Scientist: The surface this binder covers is mostly helical, with leucines set among charged and polar side chains and a short loop at one edge. It belongs to a HEPN domain protein from Desulfurococcaceae.

The target sequence is: MSMEYVDLLRSRAKRYLESALNNLLSNRFDVAIVEAEIASQLALKALIAKIGFEPPRTHMVRQLFSFIIDNRLLPENMLNIIRNYVKKNREKLIILERARIVGQYGASDVDRDEAEIAVNTAREVLGVVEKLWEMVV

The starting minibinder is: SEEEEEALKDLQEAMKKGAKYIERNGKTASNLTDRDLDELRSIFKKAAKKHGLSDSMIDLAVEIFIVII

Predicted structure:
Amino acid sequence: MSMEYVDLLRSRAKRYLESALNNLLSNRFDVAIVEAEIASQLALKALIAKIGFEPPRTHMVRQLFSFIIDNRLLPENMLNIIRNYVKKNREKLIILERARIVGQYGASDVDRDEAEIAVNTAREVLGVVEKLWEMVV
Amino acid sequence: SEEEEEALKDLQEAMKKGAKYIERNGKTASNLTDRDLDELRSIFKKAAKKHGLSDSMIDLAVEIFIVII
């Protein structure tokens, strides 16, 4: 995967996060949580590609984190950053993983609290990716 | 709605002002100080004040700005 395409995935992740914030502010909560999930998965796929591996086909955020951890794609100190984040935030990451399906096909309207959790969790995921991005040579 | 469109426009203006602050002060996402964060919060709060946005929403907007710059 070219560095140009890796950079494009990273930039798309950031644009989806910005769009999620815009939709949250516009009370379009169902769209906001879908975009938050997309931002998170793209950011993690971009990081995997930057490391030099083909991103797995899964869209599940915790599976993308586990791919990095289980295959030891980074030095141990960086893996510990991911392990600590995932362990501490398991429930929020489950909400985020389901957000694409909930926002598209859920039987109930998405409320503000759900949308705020998803968008903030996506922000945290991109924050972890950005922190590691600077550490990967 | 018109109020939602105005809030979005004012957020985009806050993003522009934040970007100018970053450029003028030679900052990156990785070298921001607590003073820089206070300035960014002030920029976003001024832009969002008339729309009734909560402090938590303003903080979220600032944190997202930092991640995307």

Colleague: The structures are all models, so every effect on binding is a prediction rather than a measurement. The binder faces the target mainly with its first and third helices. Each step is compared with the template, meaning the best design so far.

Scientist: The first step is E4A/E63D/I69S. Binder E4, in the first helix, lies against target S26 and hydrogen-bonds to N27. E63, in the third helix, rests on target R123, and the terminal I69 grazes K14. What happens?

Colleague: The set is predicted to be harmless, with no gain, so the template stays. A4 gives up the hydrogen bond, D63 forms a salt bridge with R123, and S69 still grazes K14. These changes may offset each other, or each may matter little.

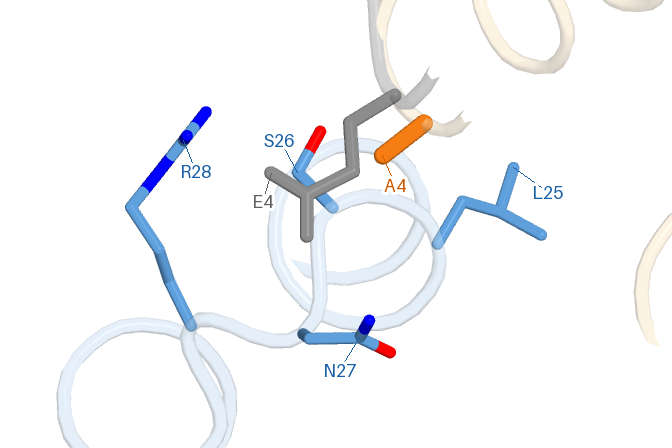
E4A near target L25, S26, N27 and R28, with the old side chain gray, the new one orange and target residues blue. Throughout, dashed lines are the polar contacts of just the one model drawn; the text follows the consensus of the predictions, so the two can differ.

Scientist: What about I68Q? The isoleucine, on the binder's third helix, lies against target K14 and E18.

Colleague: That is a large predicted loss. Q68 keeps contact with K14 and hydrogen-bonds to its backbone, but loses E18. Lysine and glutamate have nonpolar stems beneath their charged tips, and isoleucine probably covers those better than a polar amide does.

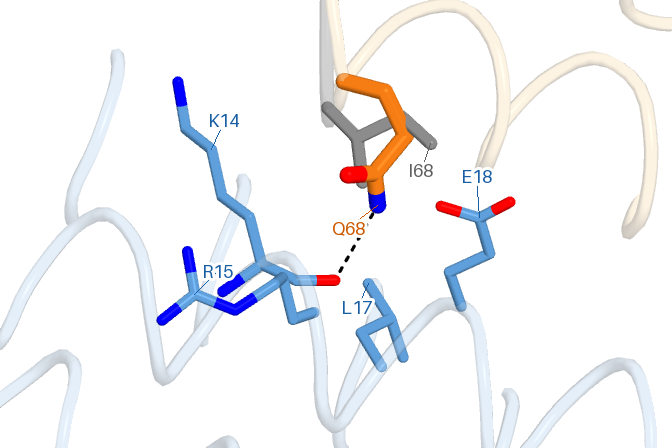
I68Q with target K14, R15, L17 and E18.

Scientist: Next door is V67M. The binder's valine sits against target R123 and L126.

Colleague: This design is expected to be a much weaker binder. M67 touches L126 and G127 but leaves R123, while binder A61 comes against target L21. Methionine is nonpolar too, so shape is the likely issue: a long, flexible chain may fit poorly where compact valine sits.

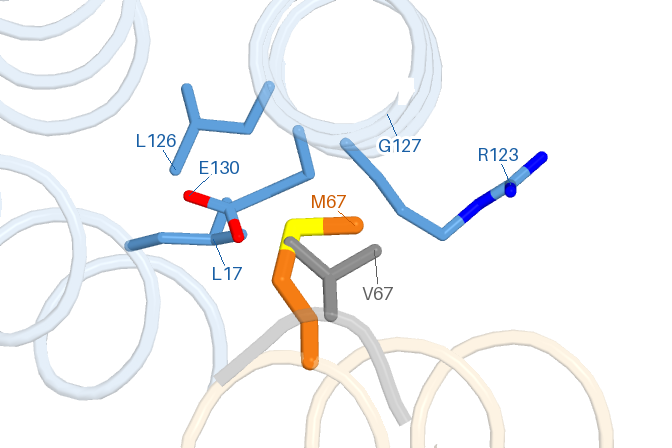
V67M among target L17, R123, L126, G127 and E130.

Scientist: And E4N by itself, replacing the glutamate that meets target S26 and N27?

Colleague: It is computed to be neutral and is not kept. N4 stays against S26 and hydrogen-bonds to its backbone in place of N27. This edge of the interface seems not to need the negative charge.

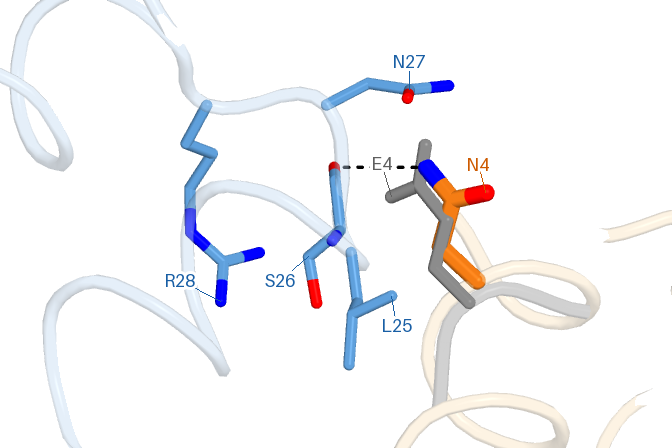
E4N beside target L25, S26, N27 and R28.

Scientist: Then comes L11V, in the binder's first helix, where the leucine contacts target L21 and L25.

Colleague: That gives a predicted gain, and L11V enters the template. V11 keeps L25 and no longer reaches L21. Losing a contact doesn't explain an improvement, though the smaller side chain might let the helices settle more comfortably. In the new template, binder E63 also makes a salt bridge with target R123.

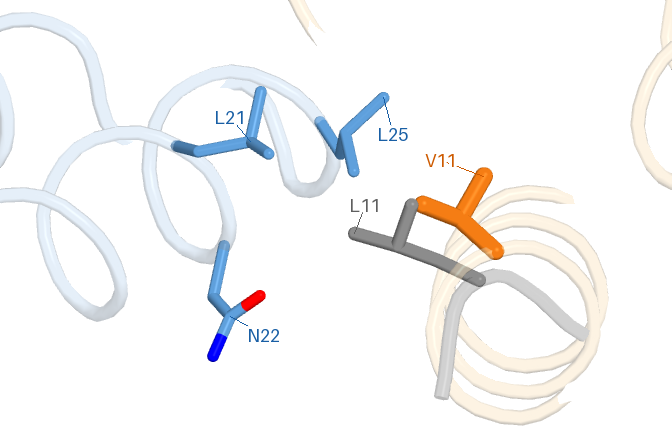
L11V facing target L21, N22 and L25.

Scientist: How does E63Y/I64T/I68E fare? Binder E63 has that salt bridge, I64 nestles among target L17, L21 and R123, and I68 covers K14 and E18.

Colleague: The combination is computed to be strongly unfavorable. The model cannot place the binder with confidence, so there are no new contacts to describe. Both isoleucines become polar, and E68 would bring a negative charge near target E18. Either could hurt, but the effects can't be separated from each other or from the tyrosine.

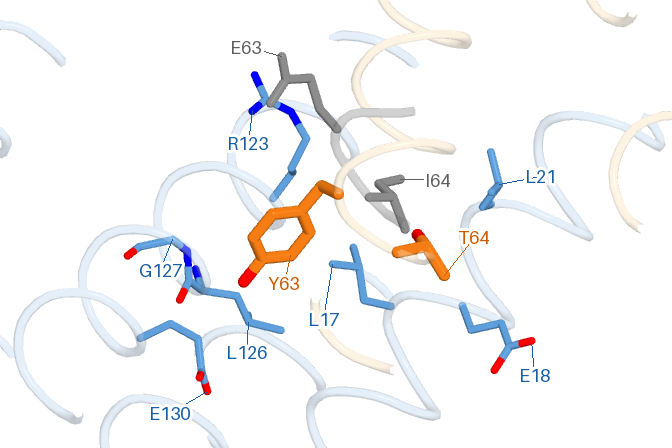
E63Y and I64T, with target residues including L17, L21, R123 and L126.

Scientist: Consider L8V/M57A/E63K. Binder L8, in the first helix, touches target N22. M57, in the third, spans L24, L25 and E116, and E63 pairs with R123.

Colleague: Together they are predicted to be harmless, and the template is unchanged. V8 still touches N22, A57 has no lasting contact, and K63 lies against R123 despite their like charges. Binder L60 picks up target V119. Neither the methionine nor the salt bridge looks essential, although compensation within the set is possible.

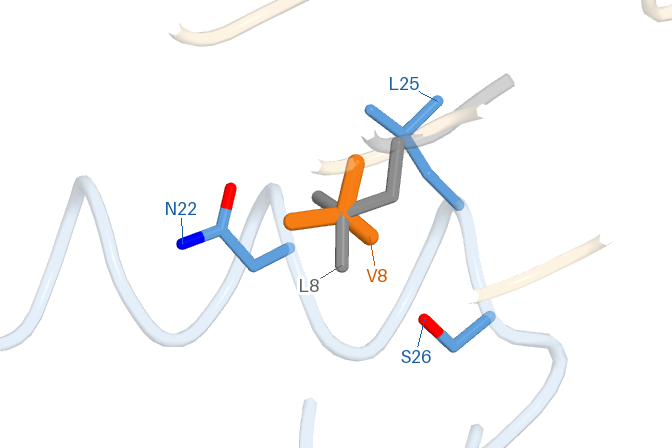
L8V near target N22, L25 and S26.

Scientist: What of E63F/I64M/V67A? These are the binder residues gathered around target R123, with I64 also on L17 and L21, and V67 on L126.

Colleague: A large loss is predicted, and no reliable bound arrangement emerges. Alanine would cover less of L126, methionine lacks isoleucine's branching, and phenylalanine adds bulk. Poor fit is a plausible cause, since all the new side chains are nonpolar, but no single replacement can be blamed.

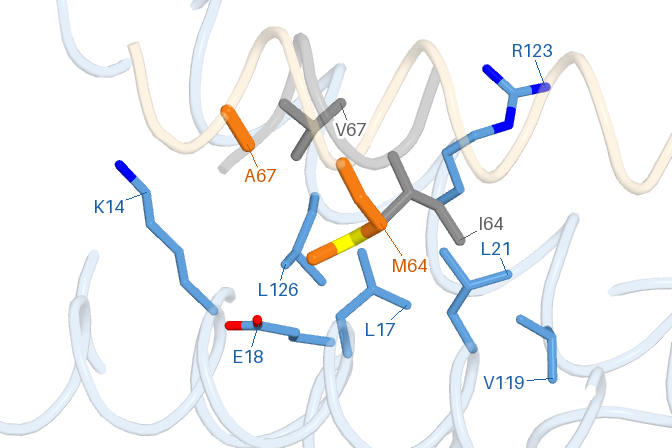
I64M and V67A, with target residues including L17, L21, R123 and L126.

Scientist: Now L8V/A61I/E63N. Binder L8 touches target N22, A61 in the third helix only brushes L21, and E63 has its salt bridge to R123.

Colleague: This one is expected to be a stronger binder, and all three replacements join L11V in the template. V8 keeps N22, I61 sits firmly against L21, and N63 rests on R123 without a salt bridge. Better coverage of the leucine that position 11 no longer reaches is an attractive explanation, but A61I is not isolated here, so the credit belongs to the set.

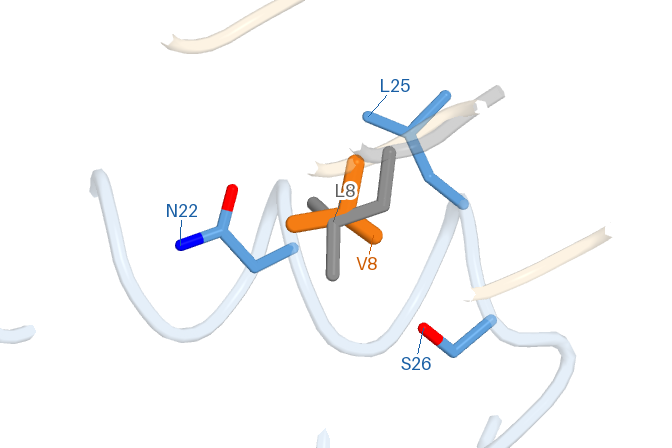
L8V alongside target N22, L25 and S26.

Scientist: What does Q12T do? That glutamine, in the binder's first helix, makes only glancing contact with target N22.

Colleague: Predicted binding holds level, so Q12 stays. T12 has no steady contact, and a salt bridge the template has between binder E5 and target R28 disappears. Both interactions seem to contribute little.

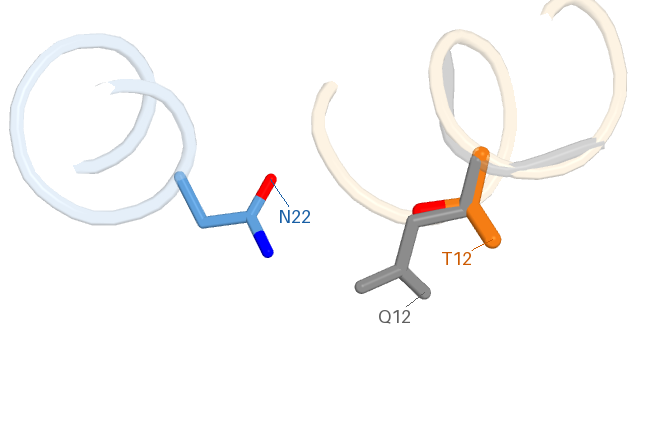
Q12T near target N22.

Scientist: And S30K? The serine is in a binder loop, just within reach of target E134.

Colleague: It is predicted to be harmless, but isn't adopted. K30 lies against E134 without forming a salt bridge, and the pairing of E5 with R28 is again lost. Opposite charges at an exposed edge often gain little, because water already satisfies them.

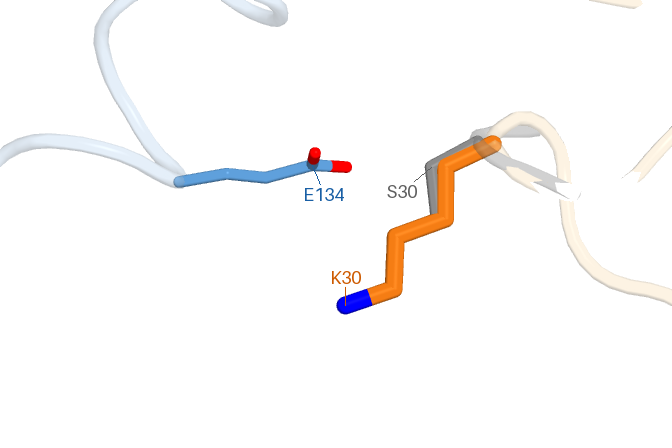
S30K beside target E134.

Scientist: Suppose it comes as K9A/S30K/R35K. Binder S30 skims target E134, while K9 in the first helix and R35 in the second have no regular contact with the target.

Colleague: The computed result is again neutral, leaving the template as it is. K30 meets E134, and A9 and K35 stay clear of the target, which probably explains their lack of effect.

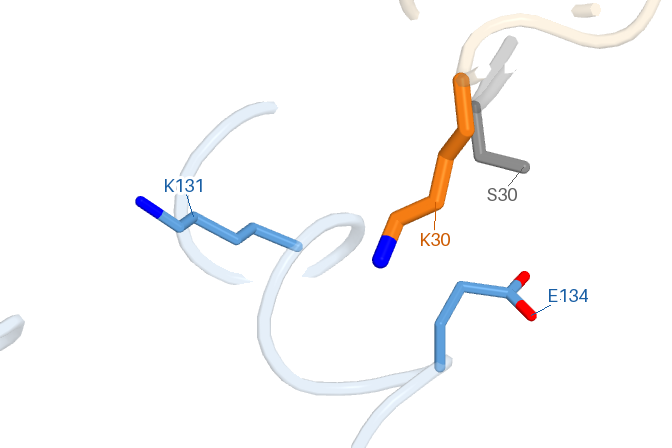
S30K with target K131 and E134.

Scientist: How about E4A/K17E/S30K? Binder E4 touches target S26 and N27, hydrogen-bonding to the latter. K17, in the binder's first helix, is off the interface, and S30 is near E134.

Colleague: Neither a gain nor a loss is predicted, and nothing carries forward. A4 keeps only S26, the binder's new E17 stays off the target, and K30 meets E134. Binder V8 adds a contact with target L25. Once more, the hydrogen bond to N27 appears dispensable.

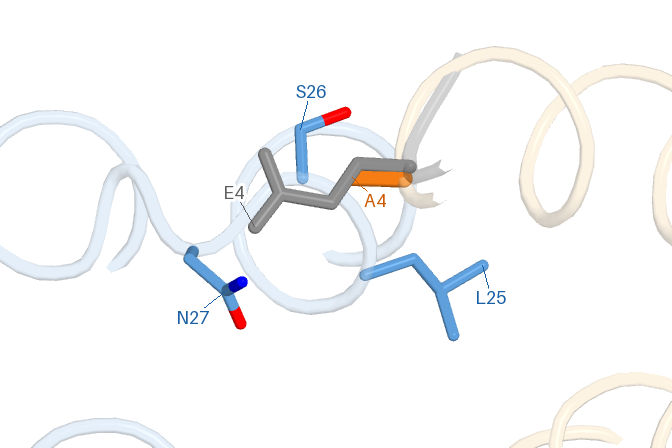
E4A next to target L25, S26 and N27.

Scientist: E2K reverses a charge at the start of the binder's first helix, where the glutamate has no steady target contact. What follows?

Colleague: The reversal is predicted to be harmless, and the template stands. K2 doesn't engage the target either. Binder V8 gains L25 and E5 loses R28, small shifts that seem to matter little.

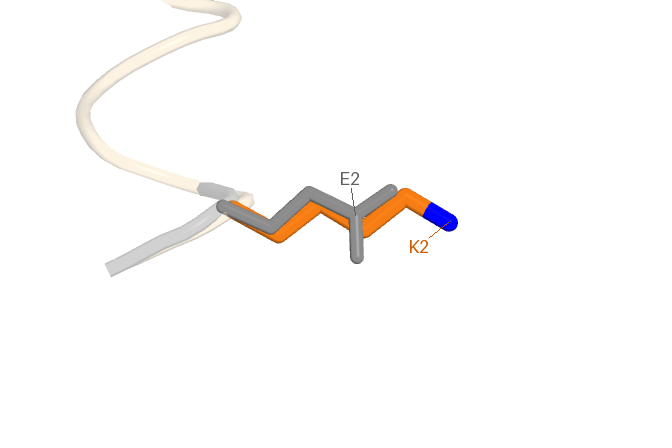
E2K, with no target residue close enough to be drawn.

Scientist: Take L60K/I64V/V67I, along the binder's third helix. L60 lies on target N120, I64 on L17, L21 and R123, and V67 on R123 and L126.

Colleague: That is predicted to be very harmful. K60 leaves N120 and only brushes E116. V64 keeps the same partners, I67 adds L17, and binder I61 gains L25. Trading leucine for a charged residue may be costly, or moving a methyl group from 64 to 67 may spoil the fit. The contacts don't settle which.

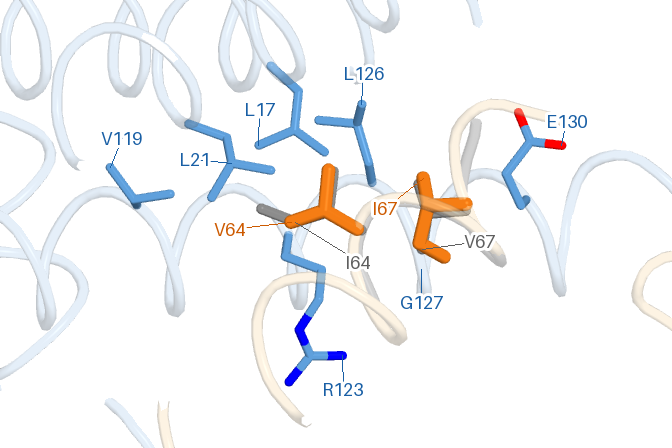
V67I and I64V, with target residues including L17, L21, R123 and L126.

Scientist: And Q12T/L60S/V67D? Binder Q12 grazes target N22, L60 covers N120, and V67 sits against R123 and L126.

Colleague: The design is expected to be a far weaker binder, and its position on the target is uncertain. Q12T is neutral alone, which points toward the other replacements. Serine removes nonpolar bulk, and aspartate would put a charge against L126, a cost that nearby R123 may not repay.

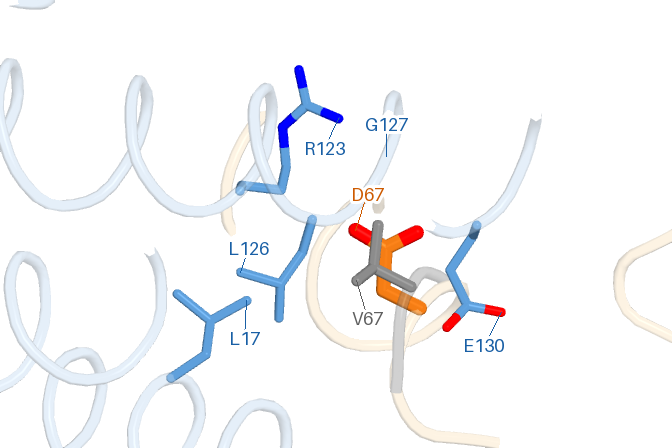
V67D among target L17, R123, L126, G127 and E130.

Scientist: Which design comes out best overall?

Colleague: The template carrying L8V/L11V/A61I/E63N. It is expected to be a stronger binder than the start, and its interface is modeled with confidence.

Its sequence is: SEEEEEAVKDVQEAMKKGAKYIERNGKTASNLTDRDLDELRSIFKKAAKKHGLSDSMIDLIVNIFIVII

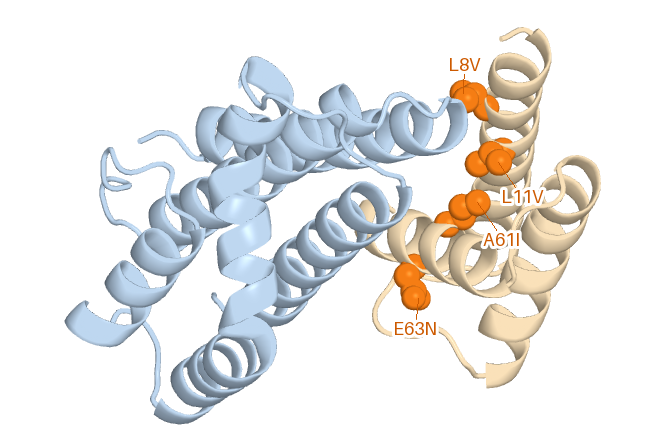
The whole final complex, with the target pale blue, the binder pale orange and side chains that differ from the start as orange spheres.

Scientist: So what does this target want from a binder?

Colleague: The predictions favor a closely fitted nonpolar face on the binder's third helix. That means isoleucine at 68 over target K14 and E18, and valine at 67 against R123 and L126, each supported by a single replacement. They also favor keeping I64 among L17, L21 and R123, and L60 on N120, though that evidence comes from combined replacements.

Around target L21, N22 and L25, they favor valine at binder position 11, and I61 in company with V8 and N63. Position 63 accepts acidic, basic or neutral polar side chains, position 4 is tolerant, and the charge changes tried at the rim bring no predicted gain. What to avoid is making 60, 64, 67 or 68 polar or charged, or assuming another nonpolar shape will fit there equally well.